# Fitting an antibody to a carrier domain, swap by swap

The most distinctive residue in this site is a serine at the start of a helix, flanked by an aspartate and a leucine. In carrier domains, a serine in that setting typically bears the phosphopantetheine arm that holds cargo. The target here was a carrier domain-containing protein, and the binder was an antibody Fv.

Target sequence: MDKAAFFAAIAEILEVDGSGLTGEENVRDIGNWDSLSVISFVAMVDSDLGRIVDGEKLKSAVTLNDLAAVAGL

Starting Fv: VH: EVQLVQSGAEVKKPGSSVKVSCKASGGSLLLSLFSWVRQAPGQGLEWMGAILPVIDKTNYAQKFQGRVTITADESTSTAYMELSSLRSEDTAVYYCAREPFLDTDPVYWGQGTLVTVSS VL: NFMLTQPHSVSESPGKTVTISCTRSSGKIGSHDLQWYQQRPGSAPTTVIYENDKRPSGVPDRFSGSIDSSSNSASLTISGLKTEDEADYYCQSKDLRDVFSIFGGGTKLTVL

Computed backbone of the complex, before any changes:
């Protein structure tokens, strides 16, 4: 999965339009970063990328690029 | 193997507060939902509230709103429940329960903490 | 919010099969994951079913869970009953989005 596909997946989780995402956006400015979004992200990284999310890195993530790094991209 | 070890039994007077701890071993505290559930003598399980530590989100049952505070400390892998303005009806065994986000991990329960409220 | 209703008690003989129901008062039973807990006297609850029909490691396959949309209920089925199965059983529905949980009132299983 490249970063463009990853940002599209995040936009889908947030239920927003993913066009024009650069990776520098604050995830909380794009959509609702709530418990469902976080759980869906952890599940997607596990099922689609085969990786285990580090909870400390996820808690400190701010931007889409931060989320990509949490996913190992 | 996740284990949840709770603090010891407490005897409290009406009007005081109690803070029960729940220390988790194994796995990240952050990628779990932590619930507090109590059971009065001879009664069923009663959900009090929960915390999702990774985003610091809490929710409390309406019955306990304003009296309960649930927190988590990742540095010690410990969740806490504080119940204020104690009454005799608050005498119960208090359980913590941990649910990891991923499907392969079932809910884990602490051993329970007896809190007795008596004058 | 909704309620989960369980029978107060059920009884059945060793070797037989029992089903414990858990009926949701409003909204669809399948909209939230449903768990079943076993609690033996003097002990903490333990999970016997999670995510409607999955068993944790170490739980015998004679325990099974199911959802019935037509009755808006969940069921815990225990086949080949053993005296060690005598316990209180609770259903629970939870919502991770809003961080809340609802427990059923509990069912006392007697194995006679």
């Amino acid at each position: 999965m490249d970063k463009a596909a990853f940002f599209a997946a995040i936009a889908e989780i947030l239920e927003v339009d993913g066009s024009g995402l650069t990776g520098e956006e604050n995830v909380r400015d794009i959509g609702n970063w709530d418990s469902l979004s976080v759980i869906s992200f952890v599940a997607m990284v596990d099922s689609d990328l085969g990786r285990i999310v580090d909870g400390e890195k996820l808690k400190s993530a701010v931007t889409l690029n931060d989320l990509a790094a949490v996913a190992g991209l | 193997e996740v284990q949840l070890v709770q603090s010891g039994a407490e005897v409290k007077k009406p009007g005081s507060s109690v803070k029960v701890s729940c220390k988790a071993s194994g796995g990240s505290l952050l990628l779990s939902l932590f619930s507090w559930v109590r059971q009065a003598p001879g009664q069923g399980l009663e959900w009090m509230g929960a915390i999702l530590p990774v985003i610091d989100k809490t929710n409390y049952a309406q019955k306990f709103q304003g009296r309960v505070t649930i927190t988590a400390d990742e540095s010690t892998s410990t969740a806490y429940m504080e119940l204020s303005s104690l009454r005799s009806e608050d005498t119960a065994v208090y359980y913590c329960a941990r649910e990891p986000f991923l499907d392969t991990d079932p809910v884990y329960w602490g051993q329970g903490t007896l809190v007795t409220v008596s004058s | 919010n909704f309620m989960l209703t369980q029978p107060h008690s059920v009884s059945e003989s060793p070797g037989k099969t029992v089903t414990i129901s858990c009926t949701r008062s409003s909204g669809k039973i399948g909209s939230h994951d449903l768990q079943w807990y076993q609690q033996r006297p003097g002990s903490a609850p333990t999970t016997v079913i999670y995510e409607n029909d999955k068993r944790p490691s170490g739980v015998p396959d004679r325990f099974s869970g199911s959802i019935d949309s037509s009755s808006n209920s969940a069921s815990l089925t225990i086949s080949g009953l053993k005296t060690e199965d005598e316990a209180d059983y609770y259903c629970q529905s939870k919502d991770l989005r809003d961080v809340f949980s609802i427990f059923g009132g509990g069912t006392k299983l007697t194995v006679l």

All structures and binding changes were computed predictions, not lab measurements. A script chose the swaps and applied each variant's edits to the best design so far, called the parent. Antibody residues carry a VH or VL label, and residues without one belong to the target. Numbering runs sequentially along each chain and follows no antibody scheme.

In the starting model, the serine, S35, lay between CDR-H2 and CDR-L3. CDR-H3 rested against V38, I39 and V42, nonpolar residues farther along the same helix. CDR-H1 and CDR-H2 reached a second helix bearing G55, E56, L58 and K59.

## 1. VH K57N

The VH K57N variant's predicted engagement with the target remained about steady. In CDR-H2, the lysine had only grazed S35, whereas the shorter asparagine formed a hydrogen bond with it. Meanwhile, VH D56 lost its salt bridge to K59, and VL L96 lost its backbone hydrogen bond to S35. The gain and losses may have cancelled out. The parent was kept.

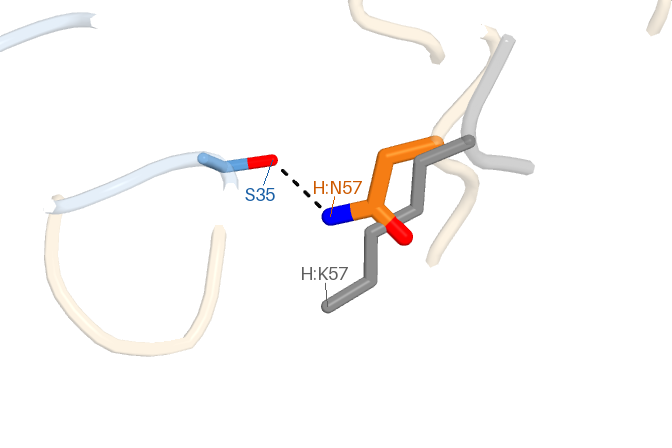
VH K57N beside target S35, with the old side chain in gray, the new one in orange and the target in blue. These views use one predicted model apiece and draw its polar contacts as dashes; a bond that most other predictions lack is treated as absent in the text.

## 2. VL D98L

With VL D98L, the binder's modelled hold on the target was essentially unchanged. Neither aspartate nor leucine made a lasting target contact from this CDR-L3 position, which probably explains why removing a charge mattered so little. The swap was not carried forward.

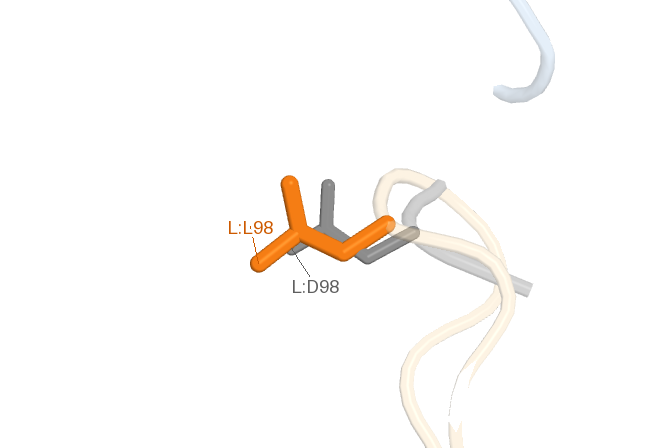
VL D98L, with no target residue near enough to be drawn.

## 3. VH V54E

If tested, VH V54E would be expected to come out far behind the parent. The valine in CDR-H2 had rested against L58 and K59, and with glutamate there the antibody could no longer be placed reliably on the target. An acid beside a lysine can look attractive, but much of a lysine side chain is hydrocarbon. Together with L58, it probably offered a greasy surface where shedding the water around a charge was costly.

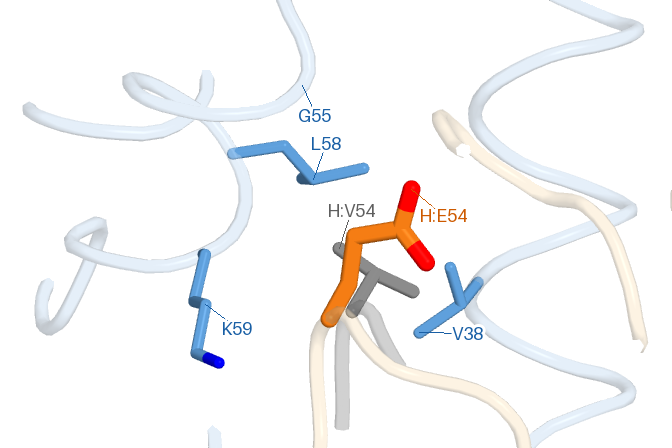
VH V54E laid onto the parent's pose, with target V38, G55, L58 and K59.

## 4. VH I55L

What VH I55L produced was tighter predicted binding. The isoleucine in CDR-H2 had touched D34 and S35, while the leucine touched D34 and V38. In CDR-H3, VH L102 also picked up A43.

Leucine and isoleucine are the same size but branch at different carbons. Moving the branch outward may have let this side chain sit better against the nonpolar V38. This variant became the parent.

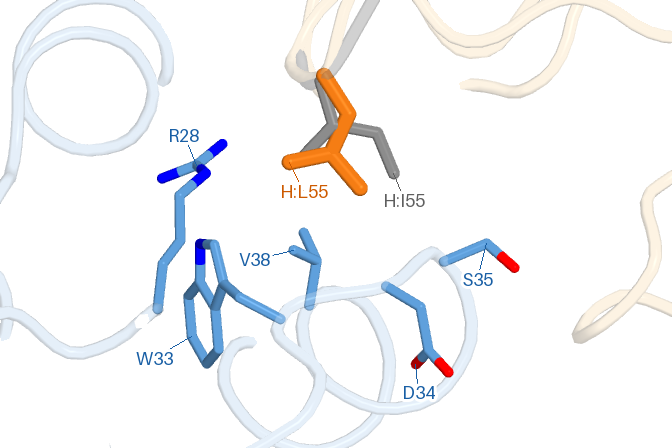
VH I55L among target R28, W33, D34, S35 and V38.

## 5. VH L31F

VH L31F went down as a predicted regression from the parent. In CDR-H1, the leucine had lain against V53 and G55, and the phenylalanine met G55 and L58 instead.

Other loops adjusted too. VH L55 gained S35 and VH L102 gained I39, but VH F101 lost V42, and VH L102 lost A43 and D46. In this parent, the larger ring may have disturbed CDR-H3 without making up for the lost packing. The leucine stayed.

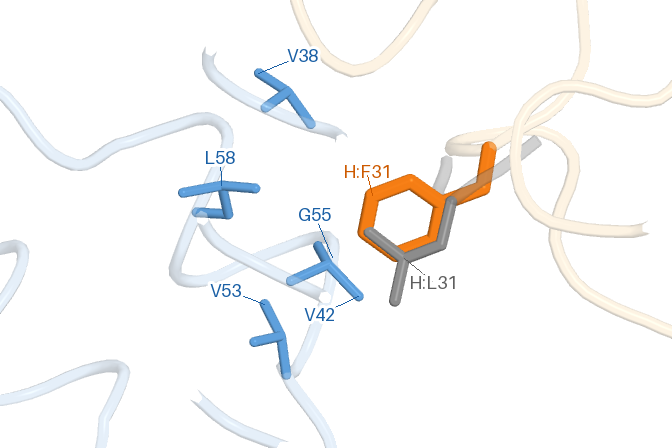
VH L31F with target V38, V42, V53, G55 and L58.

## 6. VH V54D

The VH V54D variant's predicted engagement faded sharply. Where valine had nestled against L58 and K59, aspartate left no trustworthy model of the complex. Since acids of both lengths fared badly, the likely problem was putting charge on a nonpolar patch. The swap was dropped.

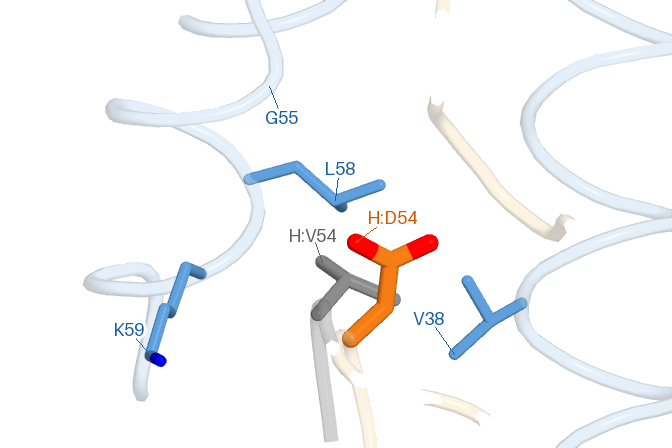
VH V54D laid onto the parent's pose, near target V38, G55, L58 and K59.

## 7. VH L102Y

With VH L102Y, the binder's computed hold loosened. This CDR-H3 leucine had contacted V42, A43 and D46. Tyrosine kept V42 and D46 and added a hydrogen bond to the latter, but gave up A43. Elsewhere, VH L55 gained S35.

A new hydrogen bond replaces bonds that both partners could make with water, so its net value can be small. Here it may not have paid for fitting a rigid ring against the helix. The parent stood.

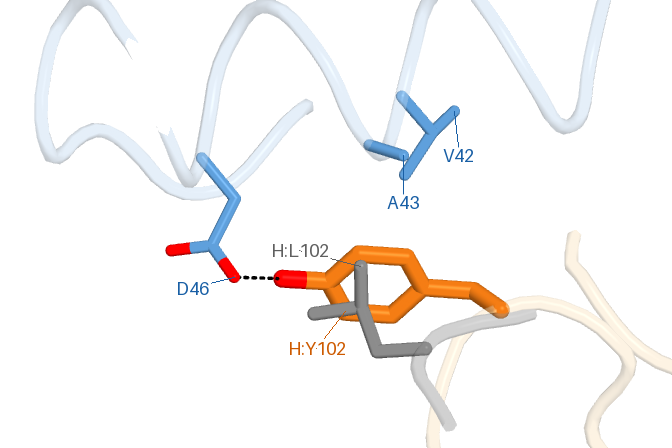
VH L102Y beside target V42, A43 and D46.

## 8. VH L31H/VL K28S

In a test, VH L31H/VL K28S would be expected to trail the parent by a wide margin. VH L31 had leaned on V53 and G55, while VL K28 in CDR-L1 had no stable target contact. The variant's placement was too uncertain to read new contacts from it.

A polar histidine in place of an interface leucine was the more obvious suspect, but the swaps were not tried separately. Neither was kept.

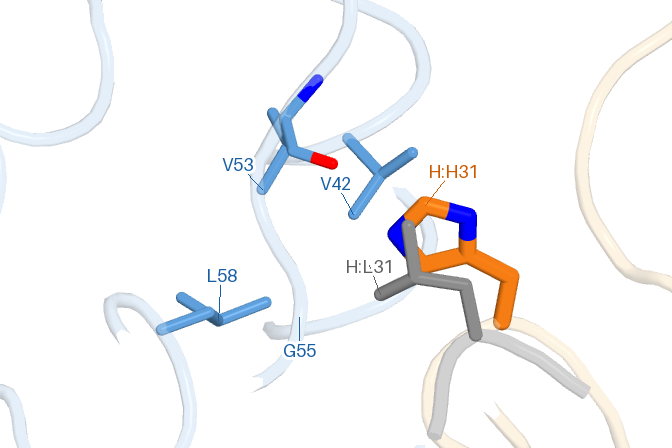
VH L31H laid onto the parent's pose, with target V42, V53, G55 and L58.

## 9. VH P53D/VL D98Y

What VH P53D/VL D98Y produced was weaker modelled binding. In CDR-H2, aspartate preserved the proline's backbone hydrogen bond to K59 and added a salt bridge to that lysine. In CDR-L3, the old aspartate had brushed S35, and the tyrosine found no steady partner. Next door, VL R97 lost the salt bridge it had made with D34 in the parent.

That loss may have offset the new charge pair, or the loop may have needed proline's stiffness. The paired swaps left the cause open, and both were discarded.

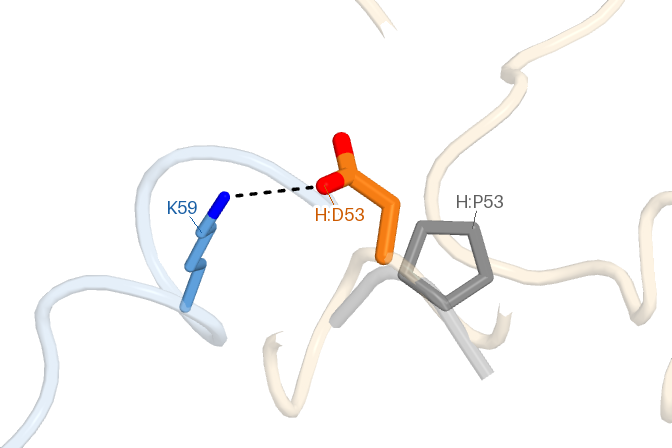
VH P53D beside target K59.

## 10. VH V54Y

VH V54Y registered as a large predicted regression from the parent. The valine's fit against L58 and K59 gave way to a complex with no dependable arrangement. Tyrosine is uncharged, so charge could not be the only hazard at this position. Its bulk, its hydroxyl or both probably suited this spot poorly. The valine remained.

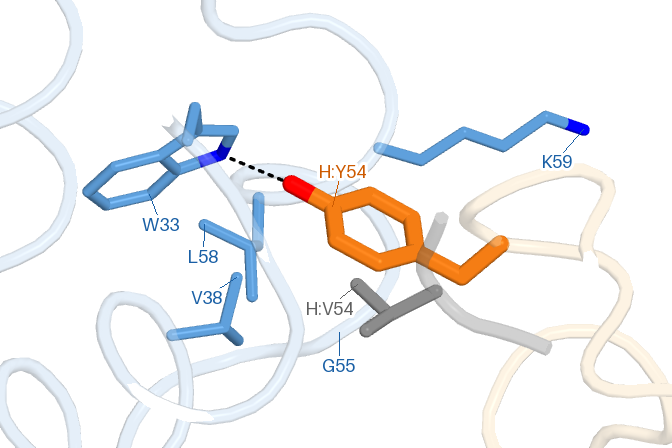
VH V54Y with target W33, V38, G55, L58 and K59.

## 11. VH L52Q/P53W

The VH L52Q/P53W variant's computed engagement fell steeply. Locally, little looked amiss in CDR-H2. Glutamine kept the leucine's contact with S35 and added a hydrogen bond, and tryptophan kept the proline's backbone bond to K59.

However, VH V54 came away from K59, and both VL L96 and VL R97 lost their backbone hydrogen bonds to S35. The glutamine may have competed for the serine, or replacing proline may have reshaped the loop. Neither swap could be blamed alone, and the parent was retained.

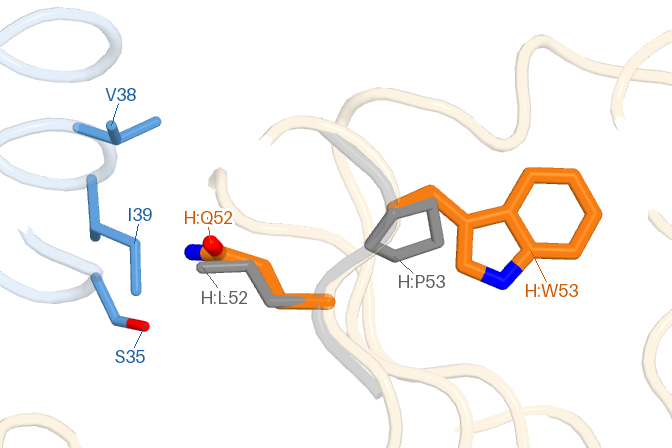
VH L52Q/P53W near target S35, V38 and I39.

## 12. VH V54I/VL V99L

With VH V54I/VL V99L, the binder's predicted hold tightened. Isoleucine kept the valine's contacts with L58 and K59 and extended to V38 and G55. In CDR-L3, leucine settled against S35, which the valine there had only skimmed. VH L102 lost A43.

Each swap added a single carbon and stayed nonpolar, plausibly filling spare room without forcing much rearrangement. Their separate contributions were unknown, and both went into the new parent alongside VH I55L.

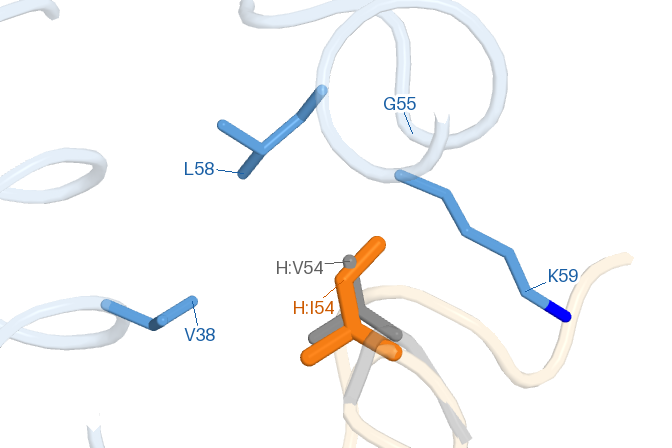
VH V54I among target V38, G55, L58 and K59.

## 13. VH F101M

If tested, VH F101M would be expected to finish behind the parent. The CDR-H3 phenylalanine had spanned V38, I39 and V42, but methionine reached only V38 and I39. VH I54 also lost V38 and VL L99 lost S35, although VH L55 gained S35 and VH L102 regained A43.

Both side chains are hydrophobic, so shape was the likelier issue: a broad, rigid ring may cover this helix face better than a flexible chain. The phenylalanine was kept.

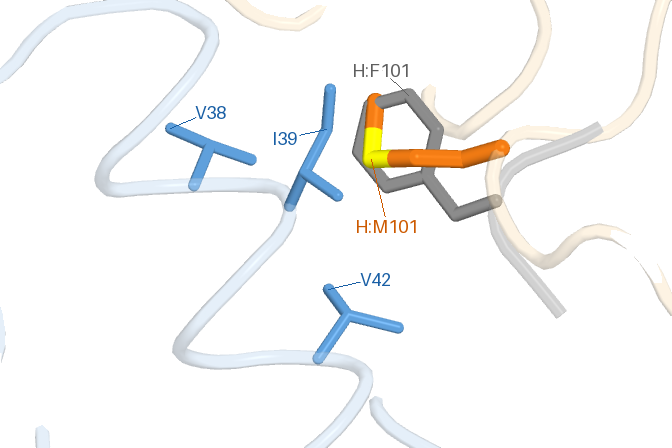
VH F101M against target V38, I39 and V42.

## 14. VH L31F

What VH L31F produced on this parent was tighter predicted binding. The leucine now touched only G55, whereas phenylalanine reached V42, G55 and L58. VH L55 and VH F101 gained S35, and VH L102 gained I39. In exchange, VH I54 lost V38, VH F101 lost V42 and VH L102 lost D46.

The same swap had been a setback in variant 5, and the two parents differed only by VH V54I/VL V99L. This time there was no V53 contact to give up, and the ring took up V42 as VH F101 left it. That bridge between the target's helices may explain the reversal. This variant became the parent.

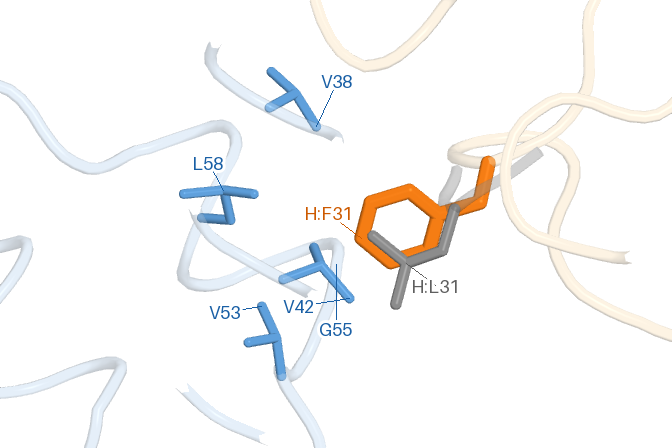
VH L31F surrounded by target V38, V42, V53, G55 and L58.

## 15. VH T104K

VH T104K went down as a computed step back from the parent. Neither threonine nor lysine made a consistent target contact from this CDR-H3 position. In the framework, VH E74 traded its closeness to the like-charged E56 for a salt bridge with K59, which would ordinarily look helpful. The contacts did not explain the result, and the swap was dropped.

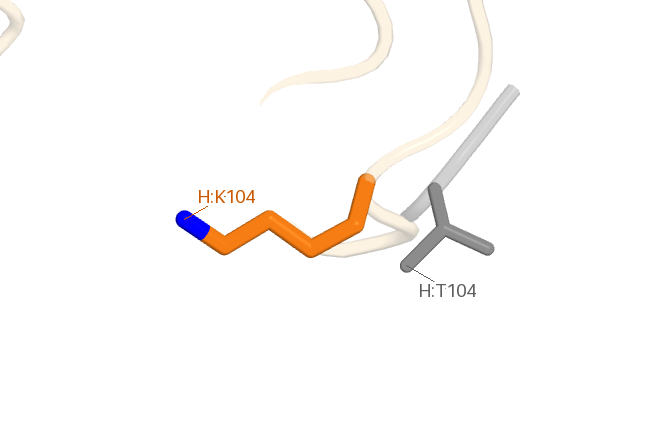
VH T104K, with no target residue close enough to appear.

## The best design

The best design was variant 14, carrying VH L31F/V54I/I55L and VL V99L. Its predicted binding was far better than the starting Fv's, and its interface was modelled with confidence.

Final Fv: VH: EVQLVQSGAEVKKPGSSVKVSCKASGGSLLFSLFSWVRQAPGQGLEWMGAILPILDKTNYAQKFQGRVTITADESTSTAYMELSSLRSEDTAVYYCAREPFLDTDPVYWGQGTLVTVSS VL: NFMLTQPHSVSESPGKTVTISCTRSSGKIGSHDLQWYQQRPGSAPTTVIYENDKRPSGVPDRFSGSIDSSSNSASLTISGLKTEDEADYYCQSKDLRDLFSIFGGGTKLTVL

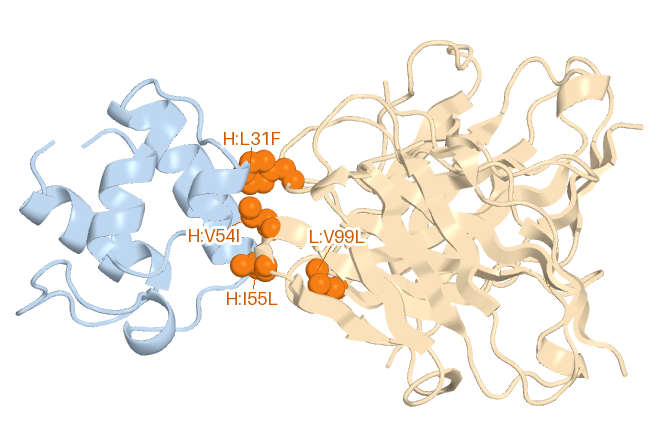
The final complex, with the target in pale blue, the binder in pale orange and the side chains changed from the start as orange spheres.

## What this target wants from a binder

The predictions favored nonpolar coverage of V38, I39 and V42 on one helix and G55 and L58 on the other. VH position 54 was especially selective, suiting valine or isoleucine, while either acid or tyrosine was heavily penalized. Leucine was preferred to isoleucine at VH 55 and to tyrosine at VH 102, and phenylalanine was preferred to methionine at VH 101. At VH 31, phenylalanine helped only once VH V54I/VL V99L was present, so a rejected swap can deserve another look after the interface changes.

Around that core, the best model held K59 through a backbone hydrogen bond from VH P53 and a salt bridge from VH D56. VL R97 paired with D34 and lay against L36, while S35 met VH L52 and the backbone of VL L96. VH L30 covered G55 and E56. None of these antibody residues was swapped alone, so their individual worth remained uncertain.

The predictions argued against charge or a large ring at VH 54, and against giving up existing contacts for a new polar one. No variant that added a hydrogen bond or salt bridge at a swapped position beat its parent. They favored keeping the polar rim intact and refining the shape of the hydrophobic side chains within it.